Reading the Interface of a Minibinder for a Repair Endonuclease

The target, bacterial very short patch repair endonuclease: MERQRRKDTAPEVAVRRVLRTLGRRYRLNPPDLPGSPDVANKGERWAVFVHGCYWHQHPGCRRATVPANNRAWWIAKFEKNRERDARKVADLEALGFEVAVVWECETRSEDLLRERLERWLSSAAPAHAQSSGPRNT

The starting binder, an 89-residue miniprotein: QKKKERRRLRRRARRILRLARRTYRRIYRMRNMSEREAREASMFYSVISIVADFVDDDDDDDDEYTLEEIRIMLRYMQRFIRRWERRNQ

The target's site includes helical residues such as Pro11, Trp74, Lys77 and Glu104, and loops carrying Tyr54, Trp55, Arg62 and Arg63. Every structure and outcome here is computed, with nothing measured in an assay. Each mutant is compared with the working design, the best binder so far.

1. True or false: A38L with Y65H would favor binding. False; binding is predicted to suffer. The binder's helical Ala38 lies against the target's Arg63, and its loop residue Tyr65 against the target's Trp55. Leucine may crowd the former and histidine may cover the latter poorly, but the mutant has no reliable pose to tell us.

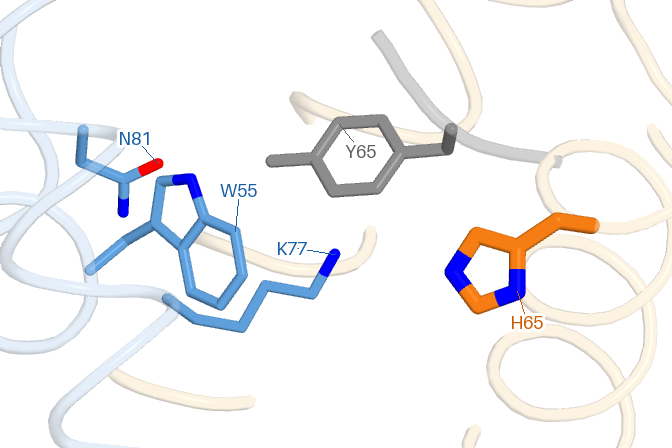
Y65H, overlaid on the earlier pose near Trp55, Lys77 and Asn81, with the old side chain gray, the new one orange and target residues blue. Each close-up shows one of several predicted models, with close polar atoms joined by dashes; the text goes by what most predictions agree on, which may be fewer bonds.

2. What is the predicted effect of E35D with Y65F? Positive. In the second helix, Asp35 keeps glutamate's contact with the target's Arg62 and adds a salt bridge. Phe65 stays on the target's Trp55 and also meets its Lys77, suggesting that the hydroxyl is dispensable. Either substitution could be responsible, and both enter the working design.

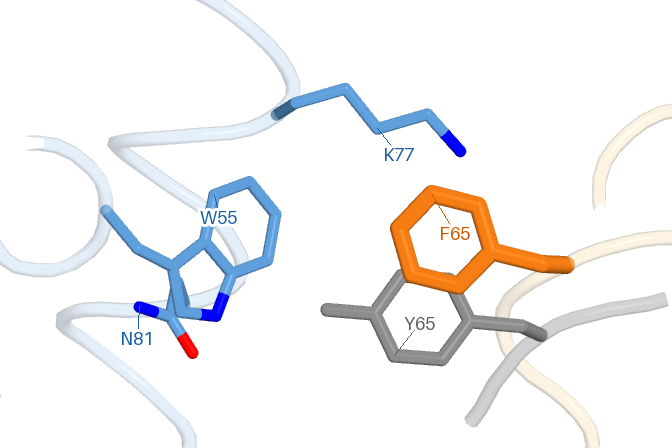
Y65F beside the target's Trp55, Lys77 and Asn81.

3. Does M30E with D56A disrupt association? No, the prediction is about the same. Binder loop position 30 hydrogen-bonds to the target's Arg108 through its backbone, which glutamate preserves. Helical Asp56 gives up a salt bridge with the target's Arg6, apparently at little cost. Neither substitution is kept.

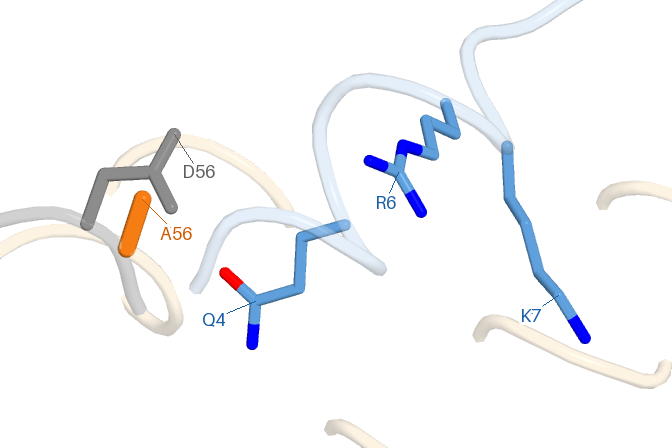
D56A near the target's Gln4, Arg6 and Lys7.

4. True or false: N32G with M33A changes binding very little. True, as modelled. Binder loop position 32 makes no lasting target contact either way, and alanine retains Met33's backbone hydrogen bond to the target's Arg62. These side chains seem to matter little, and the working design stands.

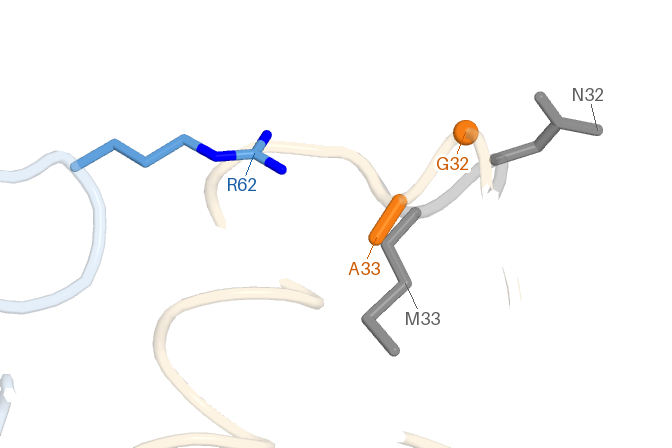
M33A and N32G by the target's Arg62.

5. How does R31L with S46P compare with the working design? It is predicted to do far worse, with no dependable pose. The binder's loop residue Arg31 has no persistent target contact, but Ser46 touches the target's Tyr54 and Trp55 and hydrogen-bonds to the latter's backbone. Proline removes that hydroxyl and may distort the second helix, making it the likelier culprit.

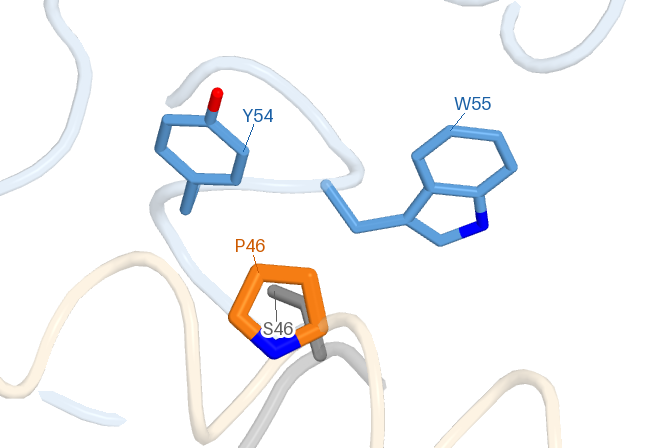
S46P, overlaid on the earlier pose beside the target's Tyr54 and Trp55.

6. True or false: Y24A with A38D would favor binding. False; predicted binding falls sharply. Alanine erases the contacts of Tyr24, in the first helix, with the target's Thr9 and Pro11, and its hydrogen bond to Glu104. The binder's Tyr28 also leaves the target's Thr107. Asp38 forms salt bridges with the target's Arg63 and Arg108, but these evidently cannot rescue the pair.

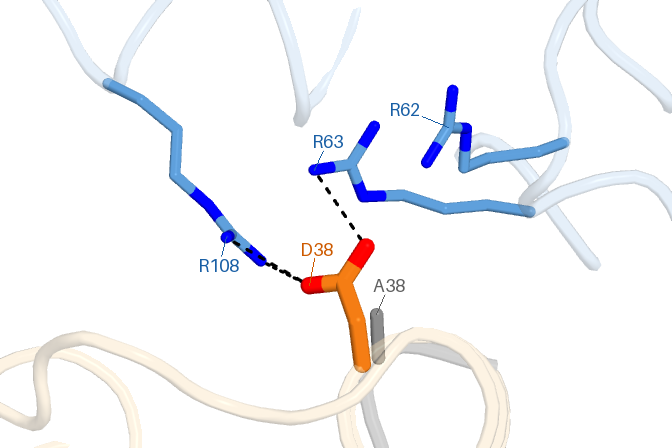
A38D among the target's Arg62, Arg63 and Arg108.

7. What does A38R with E64D do to predicted binding? It weakens it. Arg38 brings positive charge close to the target's Arg62 and Arg63, and the binder's Met33 and Asp35 each lose contact of some kind with Arg62. In the binder's loop, Asp64 retains glutamate's bonds to the target's Lys77 and Arg84, so repulsion at 38 is the more plausible cause.

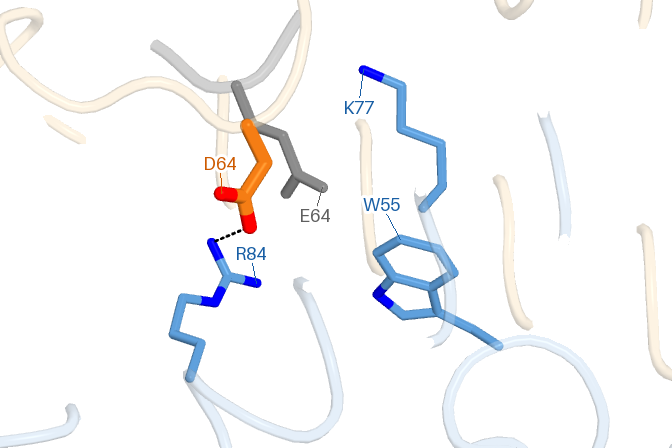
E64D near the target's Trp55, Lys77 and Arg84.

8. Does R21Q with Y45D disrupt association? Yes, severely, in the prediction. Tyr45, in the second helix, nestles among the target's Thr9, Pro11, Glu12, Gly52 and Glu104, hydrogen-bonding to Glu12. Aspartate abandons these contacts and sets a negative charge near Glu104. In the first helix, Gln21 loses arginine's hold on the target's Arg6 and Thr9, so both substitutions may contribute.

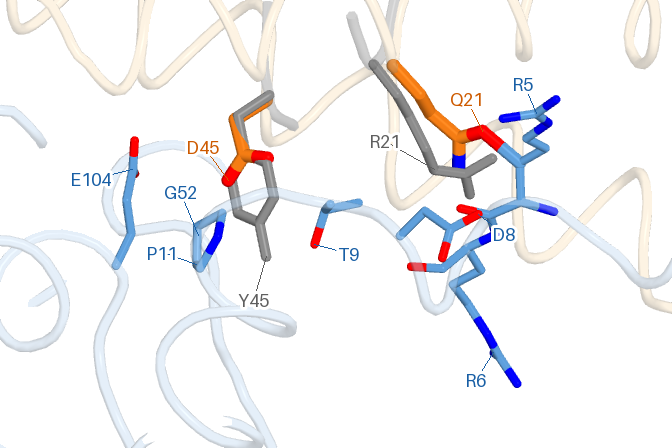
Y45D and R21Q with target residues including Arg6, Thr9, Pro11 and Glu104.

9. True or false: M33K with F65Q changes binding very little. False; predicted binding deteriorates greatly, and no trustworthy pose emerges. Glutamine removes the binder's ring from the target's Trp55 and Lys77, while lysine adds positive charge where Met33 bonds to the target's Arg62. Either could do harm.

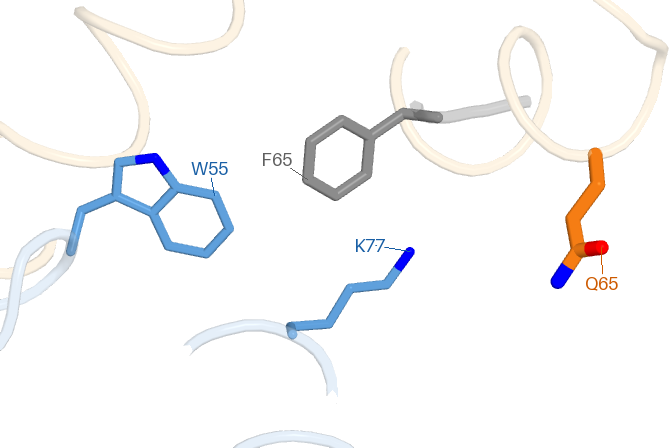
F65Q, overlaid on the earlier pose by the target's Trp55 and Lys77.

10. How does S46M with E64D measure up? It probably outperforms the working design, by prediction. Met46 gives up serine's hydrogen bond but spans the target's Tyr54, Trp55 and Trp74, an aromatic patch that should suit a flexible, nonpolar chain. The binder's Met43 meanwhile loses Trp74. Asp64 adds a salt bridge to the target's Lys80 while keeping Arg84. Both substitutions are carried forward.

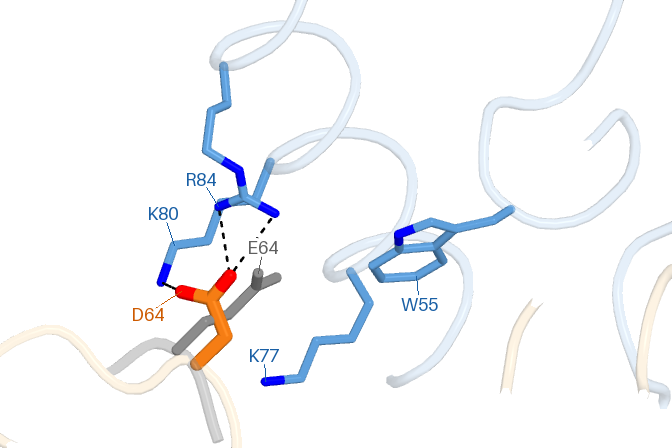
E64D with the target's Trp55, Lys77, Lys80 and Arg84.

11. True or false: R14Y with R31W would favor binding. False; it is expected to disfavor it. In the first helix, Tyr14 loses arginine's contact with the target's Gln4, while the previously unengaged position 31 now meets the target's Gln4 and Lys7. The pose shifts, and the binder's Arg21 and Tyr24 lose bonding and packing, respectively, with the target's Thr9. The new contacts may come at the expense of better ones.

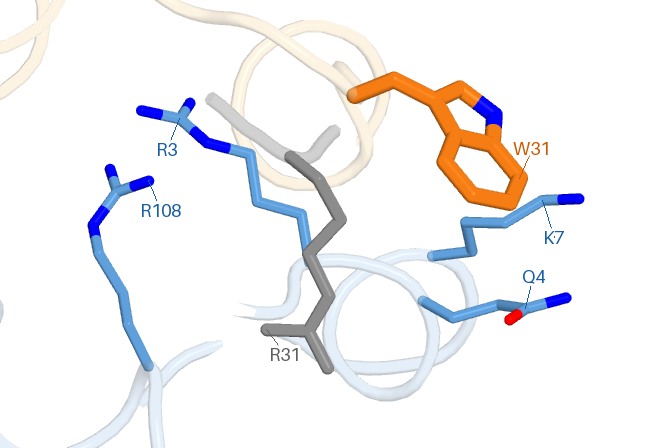
R31W near the target's Arg3, Gln4, Lys7 and Arg108.

12. What is the predicted effect of M30R with D64E? Strongly negative. Arginine at binder position 30 may repel the target's Arg108, and the longer glutamate may upset the binder's salt bridges with the target's Lys80 and Arg84. Without a credible pose, both explanations remain guesses.

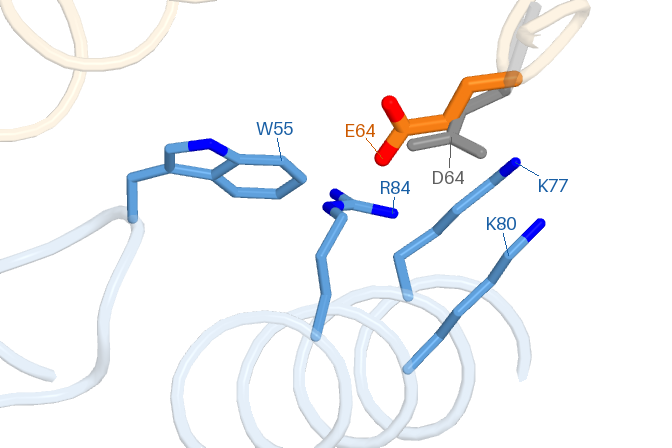
D64E, overlaid on the earlier pose near the target's Lys77, Lys80 and Arg84.

13. Does R18G with E69D disrupt association? Yes, it is predicted to weaken. Binder position 18 has no stable target contact before or after, and Glu69, in the third helix, only grazes the target's Trp73, which aspartate misses. The contacts explain little, though glycine may destabilize the first helix.

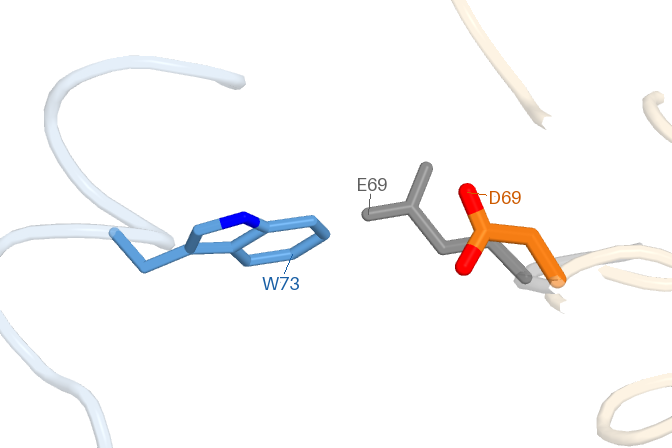
E69D near the target's Trp73.

14. True or false: Y28F with M43F changes binding very little. False; modelled binding improves. In the first helix, Phe28 loses tyrosine's hydrogen bonds to the target's Thr107 but still rests on Ala10, Pro11, Thr107 and Arg108. In the second, Phe43 keeps methionine's contact with the target's Tyr54 and also reaches Trp74, plausibly filling out the aromatic patch. The pair joins the working design.

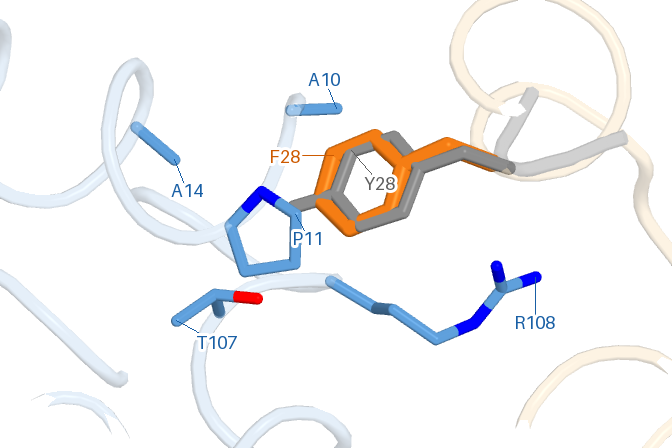
Y28F against the target's Ala10, Pro11, Thr107 and Arg108.

15. How does M46L with D64E fare? It is predicted to underperform by a wide margin. Branched Leu46 touches the target's Trp55 and Trp74 but misses Tyr54, and Glu64 loses the salt bridge to the target's Lys80. Both mutants carrying D64E do badly, which implicates it, although neither tests it alone.

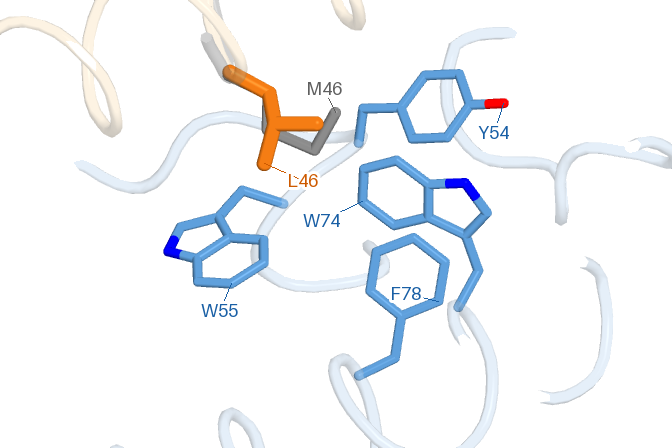
M46L among the target's Tyr54, Trp55, Trp74 and Phe78.

16. True or false: R39Y with A41Y would favor binding. False; the prediction is much worse, with no convincing pose. In the second helix, Arg39 lies along the target's Tyr54 and Thr65, and Ala41 just brushes its Glu104. There may be too little room for bulky rings here.

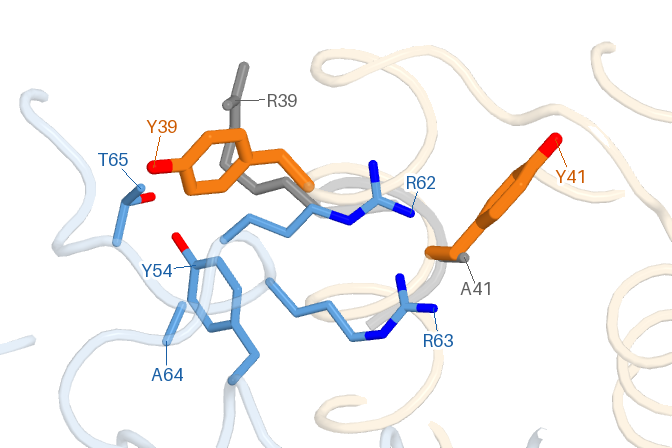
R39Y and A41Y, overlaid on the earlier pose near the target's Tyr54, Arg62, Arg63 and Thr65.

The best design is mutant 14, which carries Y28F, E35D, M43F, S46M, E64D and Y65F. Its interface is modelled with confidence, and it is predicted to bind far better than the start.

Its sequence: QKKKERRRLRRRARRILRLARRTYRRIFRMRNMSDREAREASFFYMVISIVADFVDDDDDDDDDFTLEEIRIMLRYMQRFIRRWERRNQ

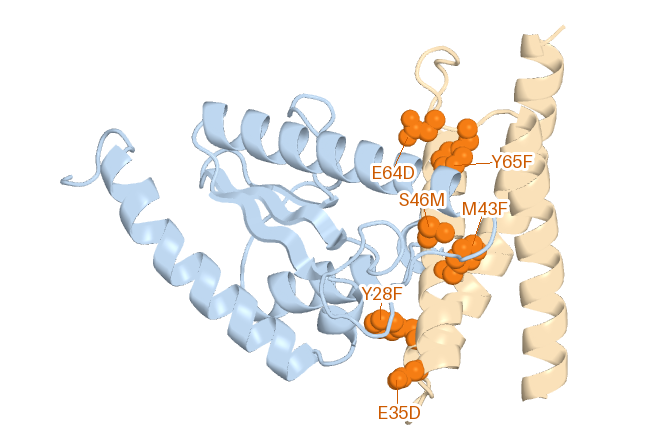
The final complex, with the target pale blue, the binder pale orange and the side chains that differ from the start as orange spheres.

What does this target want? Substitutions came in pairs, so individual preferences are inferences. The predictions favor nonpolar cover for the target's Tyr54, Trp55 and Trp74, supplied by the binder's Phe43, Met46, Ile50 and Phe65. They favor the binder's rings at Tyr24, Phe28 and Tyr45 around the target's Pro11, with the tyrosines hydrogen-bonding to target glutamates and the binder's Arg21 holding the target's Thr9. Short acids suit binder position 35, facing the target's Arg62, and position 64, facing its Lys80 and Arg84.

On the binder, the predictions favor keeping Ala38 and Ala41 small and retaining Arg39. They argue against positive charge beside the target's Arg62, Arg63 or Arg108, an acid at binder position 45, polar replacements for Phe65, and proline or glycine within the binding helices.